# Design review: a minibinder against ribonuclease VapC

The target was ribonuclease VapC.

Target sequence: MTVWYLDSSAIVKFAVVEEETAALQAWRDDLGPEDLLMTSALAVTEVLRAVRRVGGDLDVALAHLDSLEQLVVDRDLLLAAGRLDPAGLRTLDAIHLAAATAAGDDLAGVVTYDDRMGDAASVLGLGPLTPGRSPG

Starting binder: MSEEELKKKIEEMKKKIKEAFEEAVKLAREKYKDEKELKKAIRKLRAKQYQLEWKADYSGVESALEELKKIFEEALEE

In silico complex, binder last:
Amino acid sequence: MTVWYLDSSAIVKFAVVEEETAALQAWRDDLGPEDLLMTSALAVTEVLRAVRRVGGDLDVALAHLDSLEQLVVDRDLLLAAGRLDPAGLRTLDAIHLAAATAAGDDLAGVVTYDDRMGDAASVLGLGPLTPGRSPG
Amino acid sequence: MSEEELKKKIEEMKKKIKEAFEEAVKLAREKYKDEKELKKAIRKLRAKQYQLEWKADYSGVESALEELKKIFEEALEE
């Protein structure tokens, strides 16, 4: 089983067509039956608010969110996020990264287009993967 | 309880979690004839399994067992 964790920035690009959307869709279409796409329930609010801000279609955004398996943000996950290094992680980034680690050794990477999230994922050895952007 | 005894209990719980979800996957294969619906059901089960196994490691055996019972009680009501 190969697990990919998508944060809100990646999910927004499915709902609001941008330069990277075609590459991101191609990446998803190449995945096989042993690939699992996950996010956290935190992404629901983040994605809907981001899509709303640019006047996007909220029903389309919700459909994309529903196509991903959403991890529950319970107290155990929040405690793990609060303890996650480095101490300077933004709260929402820490929650996403903690959720991503639930996949353990099966985690292939974090898919994100947010530079802060990407830097945090890189420090932790979890990517980032950014289909449609030049390798850094 | 010794650190070694606790680690053994956590591994036993993770094995039980894995076995329970394997049975759930078997039931999903019997229930869903449409390949897209089957794949969706299996992916949902695997995501729940990942988080529950993680919870057993992080929060201990009793917390994970309580959540496992809740998950399967809800599934059986459907």

All structures and binding effects described here were computed, and none was measured.

## The second helix along the target surface

Round 1 tried Lys40Leu + Tyr50Thr + Tyr58Arg on the binder's second helix. Lys40 had grazed the target's Glu69. Tyr50 had packed against the target's Met1, Val3, Leu36, Ala103 and Asp106, hydrogen-bonding to the last. Tyr58 had covered its Asp76, Leu79 and Ala80, with hydrogen bonds to Arg83 and the Ala80 backbone. The variant scored far below the starting baseline and had no reliable pose. Removing two well-packed rings probably cost too much, though the edits were not separated.

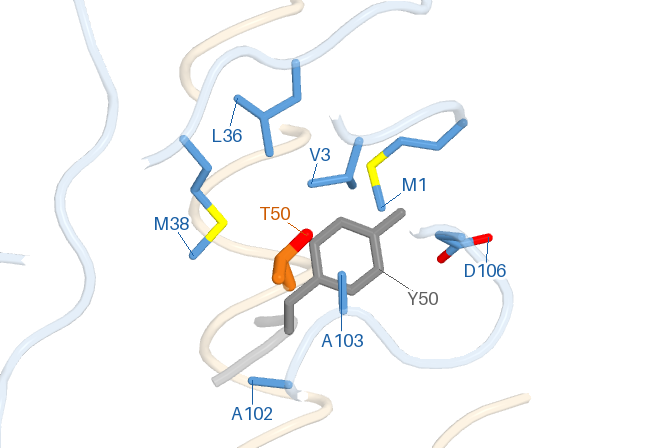
Tyr50Thr near target Met1, Val3, Leu36 and Asp106, with the old side chain gray, the new one orange and target residues blue. Only one of the repeated predictions is pictured each time, with dashes for its possible hydrogen bonds; the text counts only contacts that most of the models share.

In round 2, Lys44Ile replaced a lysine that only brushed the target's Glu69. The modelled interaction got weaker, and the binder's placement became uncertain. So light a contact explained little, although a positive charge near that acid may have helped.

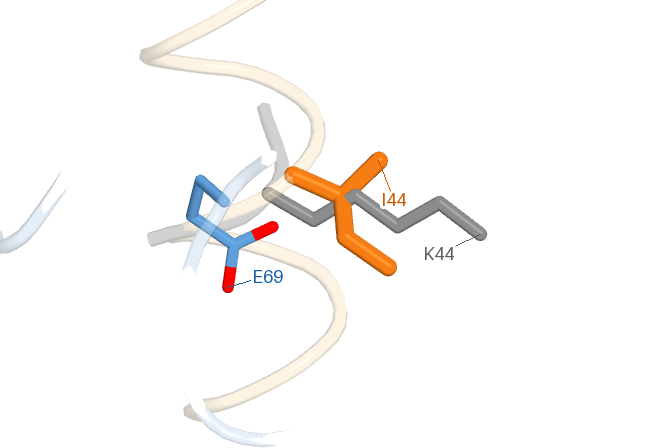
Lys44Ile beside target Glu69.

Round 3 combined Ala47Gly + Gln51Glu. Ala47 had rested on the target's Glu69, while Gln51 had packed against its Leu71 and Val72 and hydrogen-bonded to the Val72 backbone. The pair scored far below the baseline, with no dependable pose. Glutamate lacks glutamine's hydrogen-bond donor and may have been repelled by this acidic surface, but glycine could also have contributed.

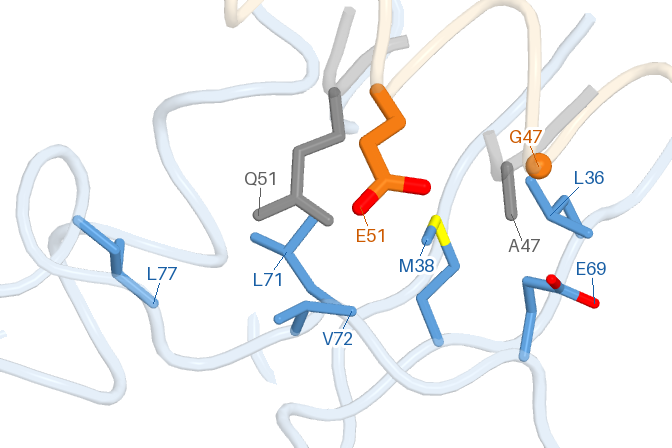
Ala47Gly + Gln51Glu near target Glu69, Leu71 and Val72.

Lys55Thr, in round 4, removed a lysine that formed salt bridges with the target's Asp74 and Asp76. The modelled interaction became much weaker, and no convincing complex emerged. Short, neutral threonine presumably could not replace that charge pairing.

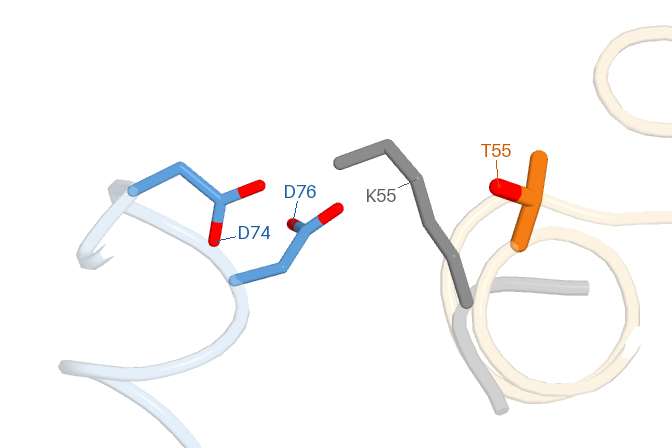
Lys55Thr beside target Asp74 and Asp76.

Round 5 tested Ala20Val + Ala47Gly. Ala20, on the binder's first helix, had no lasting target contact, whereas Ala47 lay against the target's Glu69. This variant also scored far below the baseline and could not be placed reliably. Both new residues favor helices less than alanine does, so the fold may have suffered. The starting design remained the baseline.

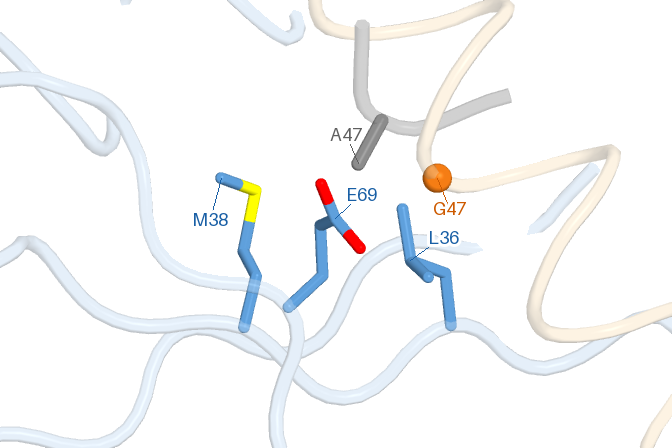
Ala47Gly near target Leu36, Met38 and Glu69.

## The first helix and the edges of the interface

Round 6 made the single edit Leu6Arg, at a first-helix position with no stable target contact. It scored above the baseline and was carried forward. Arg6 made no lasting contact either, so the interface did not explain the gain. Added positive charge facing an acidic target was one possibility.

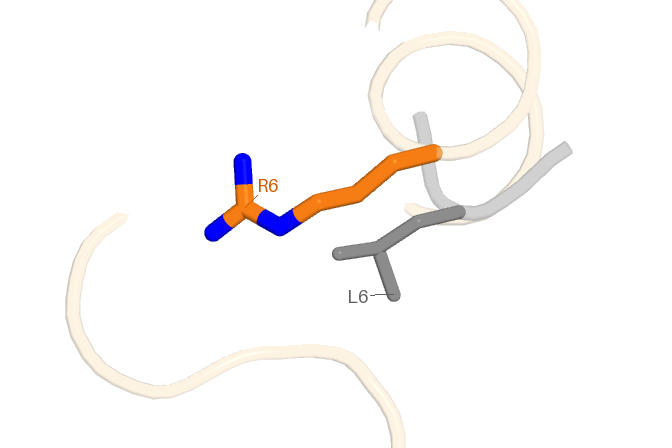
Leu6Arg, with no target residue close enough to draw.

Round 7 introduced Arg43Met + Tyr58Phe. Arg43 had packed against the target's Leu36 and Glu69, and Tyr58 had lain over its Asp76, Leu79 and Ala80, hydrogen-bonding to Ala80 and Arg83. The modelled interaction got stronger, and both edits joined the baseline. Met43 kept arginine's contacts and also reached the target's Met1. Phe58 kept the ring's packing without the hydrogen bonds. Nonpolar contact seemed to suit these sites, although neither edit could be credited alone.

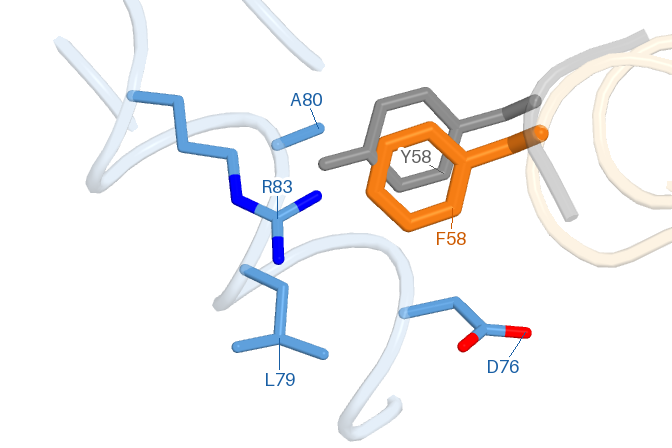
Tyr58Phe against target Asp76, Leu79, Ala80 and Arg83.

## The acidic patch and the neighboring strands

Round 8 tried Lys55Arg at the salt bridges to the target's Asp74 and Asp76. It scored far below the baseline, and the pose was no longer trustworthy. Since arginine kept the charge, the site apparently also depended on lysine's reach or its compact charged tip.

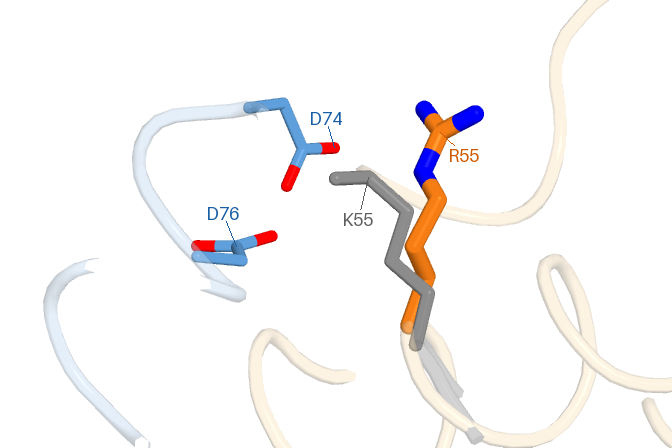
Lys55Arg near target Asp74 and Asp76, with the variant laid onto the earlier pose.

Round 9 brought together Ala47Asn + Tyr50Thr + Gln51Asn. Ala47 had touched the target's Glu69, Tyr50 its Val3, Leu36 and Asp106 region, and Gln51 its Leu71 and Val72. The modelled interaction weakened greatly, leaving no credible pose. Threonine probably left the ring's space unfilled, and the shorter Asn51 may have fallen short of the Val72 backbone. All three replacements were also poor helix formers.

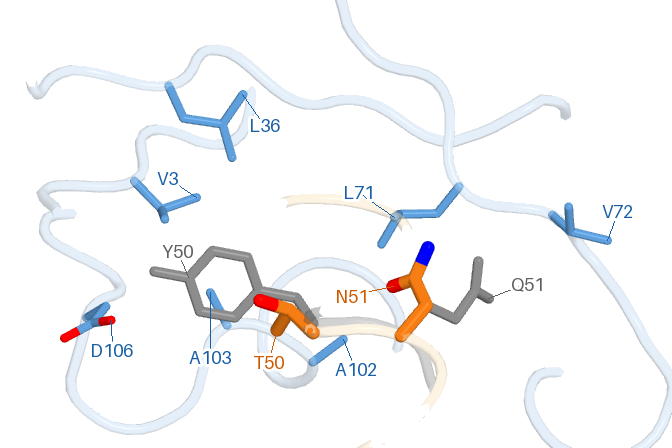
Tyr50Thr + Gln51Asn near target Val3, Leu36, Val72 and Asp106, with the variant laid onto the earlier pose.

Next, round 10 tested Met43Asn + Arg46Leu + Lys55Arg. Met43 had packed against the target's Met1, Leu36 and Glu69, Arg46 against its Met1, and Lys55 had paired with its two aspartates. The combination scored far below the baseline, with its placement unresolved. Lys55Arg alone had produced such a drop, so little could be learned about the other edits.

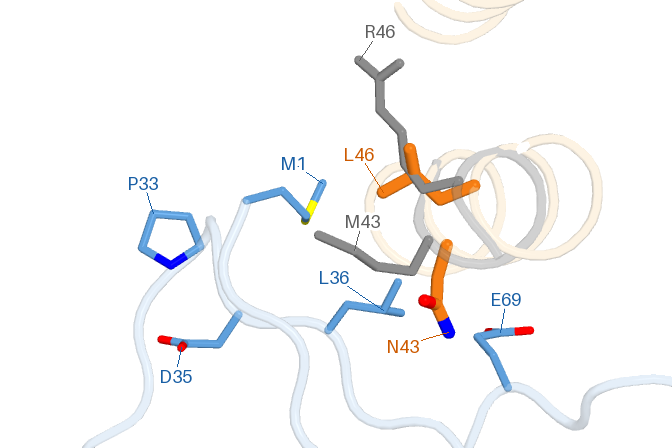
Met43Asn + Arg46Leu near target Met1, Leu36 and Glu69, with the variant laid onto the earlier pose.

Round 11 applied Lys44Tyr + Gln51Leu + Phe58Tyr. Lys44 had skimmed the target's Glu69, Gln51 had held its Val72 backbone, and Phe58 had covered its Asp76, Leu79 and Ala80. The modelled interaction got weaker, and the binder shifted. Tyr44 hydrogen-bonded to the target's Glu69 and Gln70 backbone, Leu51 moved onto its Leu77 and Ala102, and Tyr58 packed against its Arg83. The binder's Arg46 and Tyr50 lost the target's Met1, while binder Glu35 approached the like-charged target Glu34. Losing the Gln51 hydrogen bond may have let the helix slide.

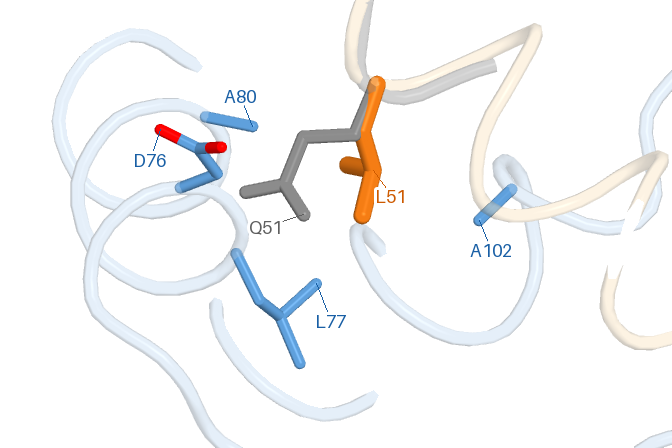
Gln51Leu near target Leu77 and Ala102, with the old binder laid onto the new pose.

## The Leu79–Ala80 surface and the Leu36 patch

Round 12 isolated Phe58Ile, replacing the ring that lay on the target's Asp76, Leu79 and Ala80. The variant scored far below the baseline and lacked a reliable pose. Hydrophobicity alone was evidently insufficient, perhaps because branched isoleucine could not cover this helical surface as a flat ring did.

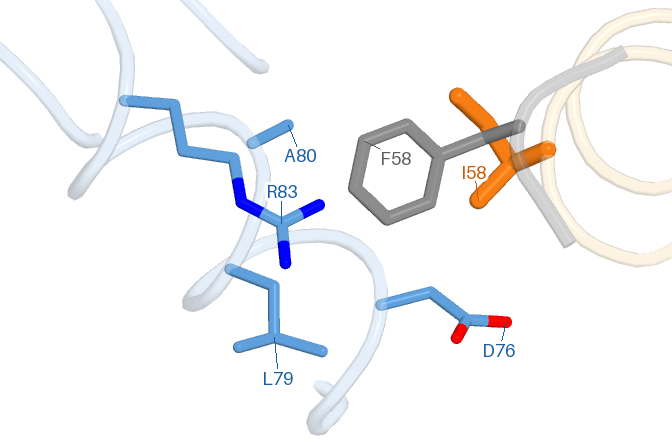
Phe58Ile near target Asp76, Leu79, Ala80 and Arg83.

Round 13 paired Met43Arg + Phe58Leu, changing the methionine on the target's Met1, Leu36 and Glu69 and the ring on its Leu79 and Ala80. The modelled interaction was much weaker, and the docking was uncertain. Earlier baselines had docked with Arg43, which made the missing ring the likelier cause, though it was not isolated here.

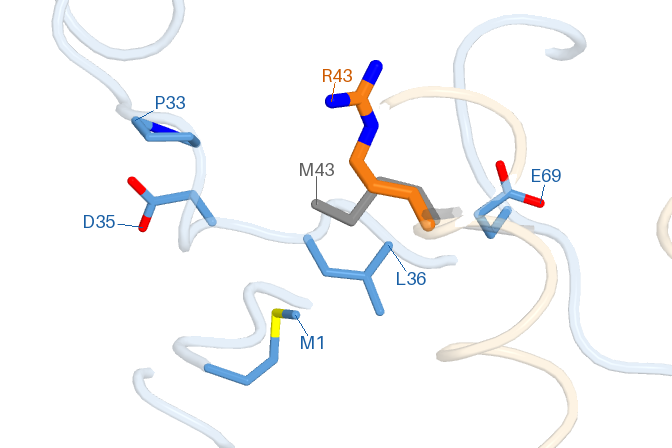
Met43Arg near target Met1, Leu36 and Glu69.

In round 14 the edits were Lys39Asn + Ala47Met + Phe58Ile. Lys39 had lightly touched the target's Gly32 and Pro33, Ala47 had sat on its Glu69, and Phe58 on its Asp76, Leu79 and Ala80. The design scored far below the baseline, in a shifted pose. Asn39 hydrogen-bonded to the target's Pro33 backbone, Met47 reached its Met38 and Leu71, and Ile58 touched its Leu79, Ala80 and Arg83. Binder Tyr50, however, left the target's Met1, Val3 and Leu36. The new contacts apparently could not offset one ring's removal and another's displacement.

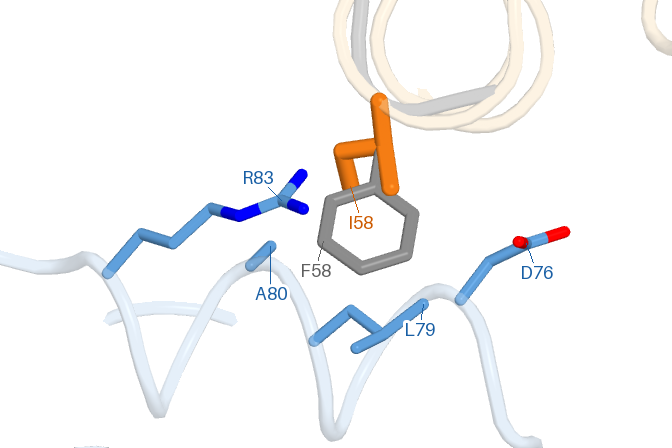
Phe58Ile near target Leu79, Ala80 and Arg83, with the old binder laid onto the new pose.

Round 15 used Ala47Gly + Phe58Ala, trimming the residues on the target's Glu69 and on its Leu79–Ala80 surface. The modelled interaction grew far weaker, and no pose could be trusted. Alanine probably left that surface bare, consistent with the other nonaromatic replacements at position 58, while glycine's share remained unknown.

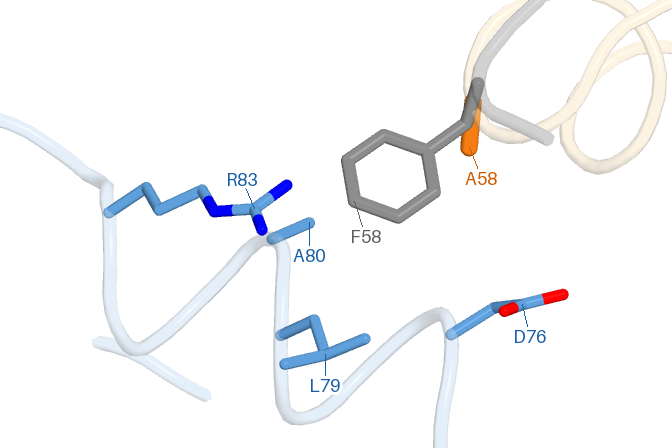
Phe58Ala near target Asp76, Leu79, Ala80 and Arg83.

Met43Gln, in round 16, altered the side chain touching the target's Met1, Leu36 and Glu69. It scored below the baseline. Gln43 retained Leu36 and Glu69 but lost Met1, as arginine had. With the two side chains similar in length, the result suggested that this patch preferred a nonpolar tip.

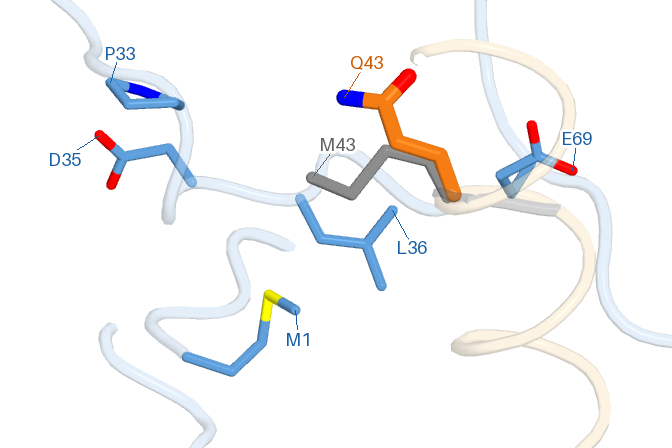
Met43Gln near target Met1, Leu36 and Glu69.

## The middle of the interface and the helix behind it

Round 17 tested Gln51Lys + Lys55Val, replacing the binder's partners for the target's Val72 backbone and for its Asp74 and Asp76. The modelled interaction got much weaker, without a dependable pose. A lysine one turn earlier evidently did not substitute for Lys55, and the Gln51 hydrogen bond may have gone too. The round 7 design remained the baseline.

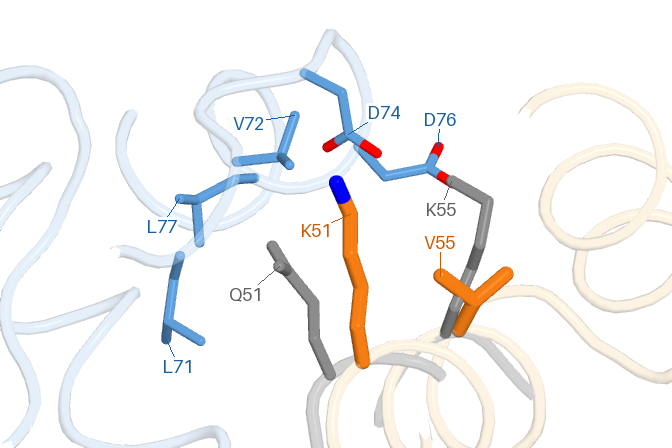
Gln51Lys + Lys55Val near target Val72, Asp74 and Asp76, with the variant laid onto the earlier pose.

Round 18 made Lys9Ala, at a first-helix position with no persistent target contact. The variant scored above the baseline and replaced it. Ala9 also stayed clear of the target, so contacts offered no explanation. Alanine may have steadied the helix, and gaining by removing a lysine argued against a simple preference for positive charge.

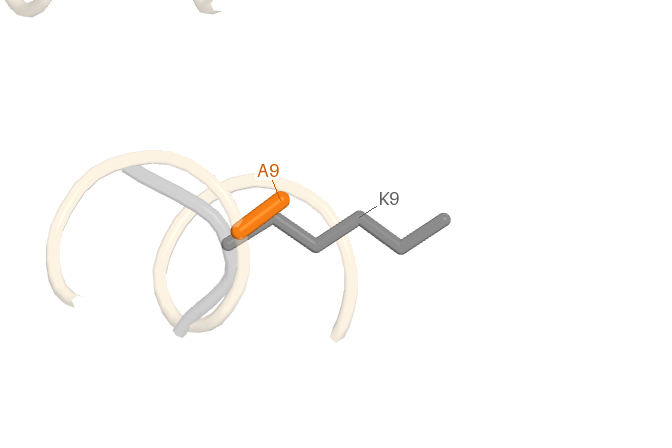
Lys9Ala, with no target residue near enough to show.

Round 19 combined Arg46Lys + Ala47Gly + Trp54Leu. Arg46 had touched the target's Met1, Ala47 its Glu69, and Trp54 its Asp76, Leu77, Ala80 and Ala102. The modelled interaction got stronger, and all three edits were kept. Lys46 packed against the target's Leu36 and formed a salt bridge with its Asp106. Gly47 only grazed the target, and Leu54 retained Leu77 and Ala102.

Elsewhere, binder Arg29 paired with target Glu34, and binder Lys39 hydrogen-bonded to the target's Gly32 and Asp35 backbone. Binder Lys40 lost the target's Asp66 and Glu69, and Met43 lost its Met1. Smaller side chains may have let the helix settle differently, but no edit was isolated. Glycine at 47, previously seen only in weaker-scoring combinations, was at least tolerated here.

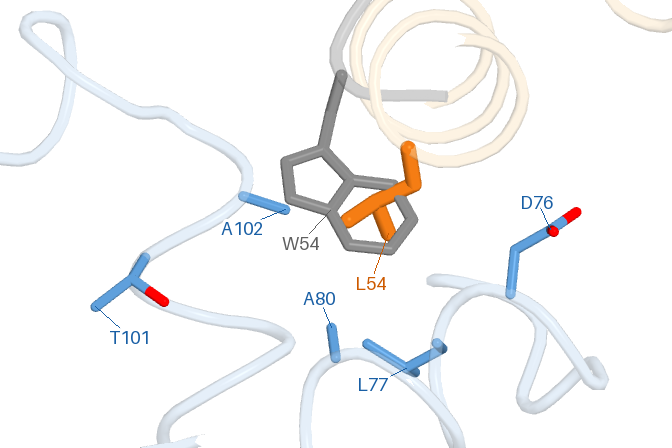
Trp54Leu near target Asp76, Leu77, Ala80 and Ala102.

## What the predictions favor against VapC

The round 19 design was the best overall, scoring far above the start with a confidently predicted interface. It carried Leu6Arg + Lys9Ala + Arg43Met + Arg46Lys + Ala47Gly + Trp54Leu + Tyr58Phe.

Final binder: MSEEERKKAIEEMKKKIKEAFEEAVKLAREKYKDEKELKKAIMKLKGKQYQLELKADFSGVESALEELKKIFEEALEE

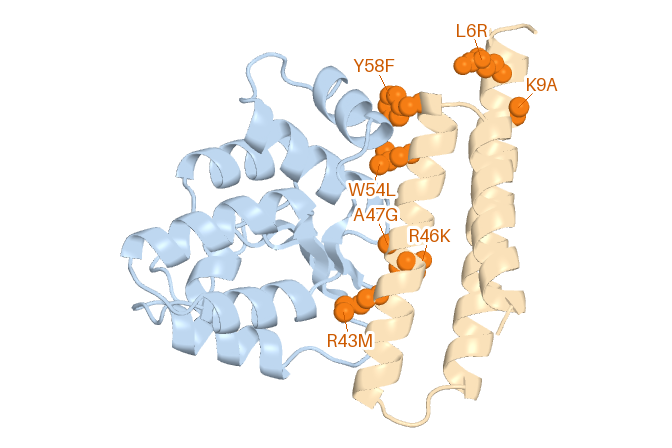
The final complex, with the target pale blue, the binder pale orange and side chains that differ from the start shown as orange spheres.

The predictions favored an interface carried by the binder's second helix. Single edits gave the clearest support to Lys55 facing the target's Asp76, an aromatic ring at 58 over its Leu79 and Ala80, and nonpolar Met43 on its Leu36 patch.

Tyr50, on the target's Val3, Met38, Ala102, Ala103 and Asp106, and Gln51, bonded to its Val72 backbone, looked worth keeping, though they were changed only in combinations. Lys46 near Asp106, a small residue at 47 and leucine at 54 against Leu77 and Ala102 were favored as a set.

The predictions argued against replacing Lys55, even with arginine, and against nonaromatic residues at 58, glutamine at 43 and isoleucine at 44. New contacts that came with a shifted pose did not pay off, whereas two edits away from the interface did, for reasons that remained unclear.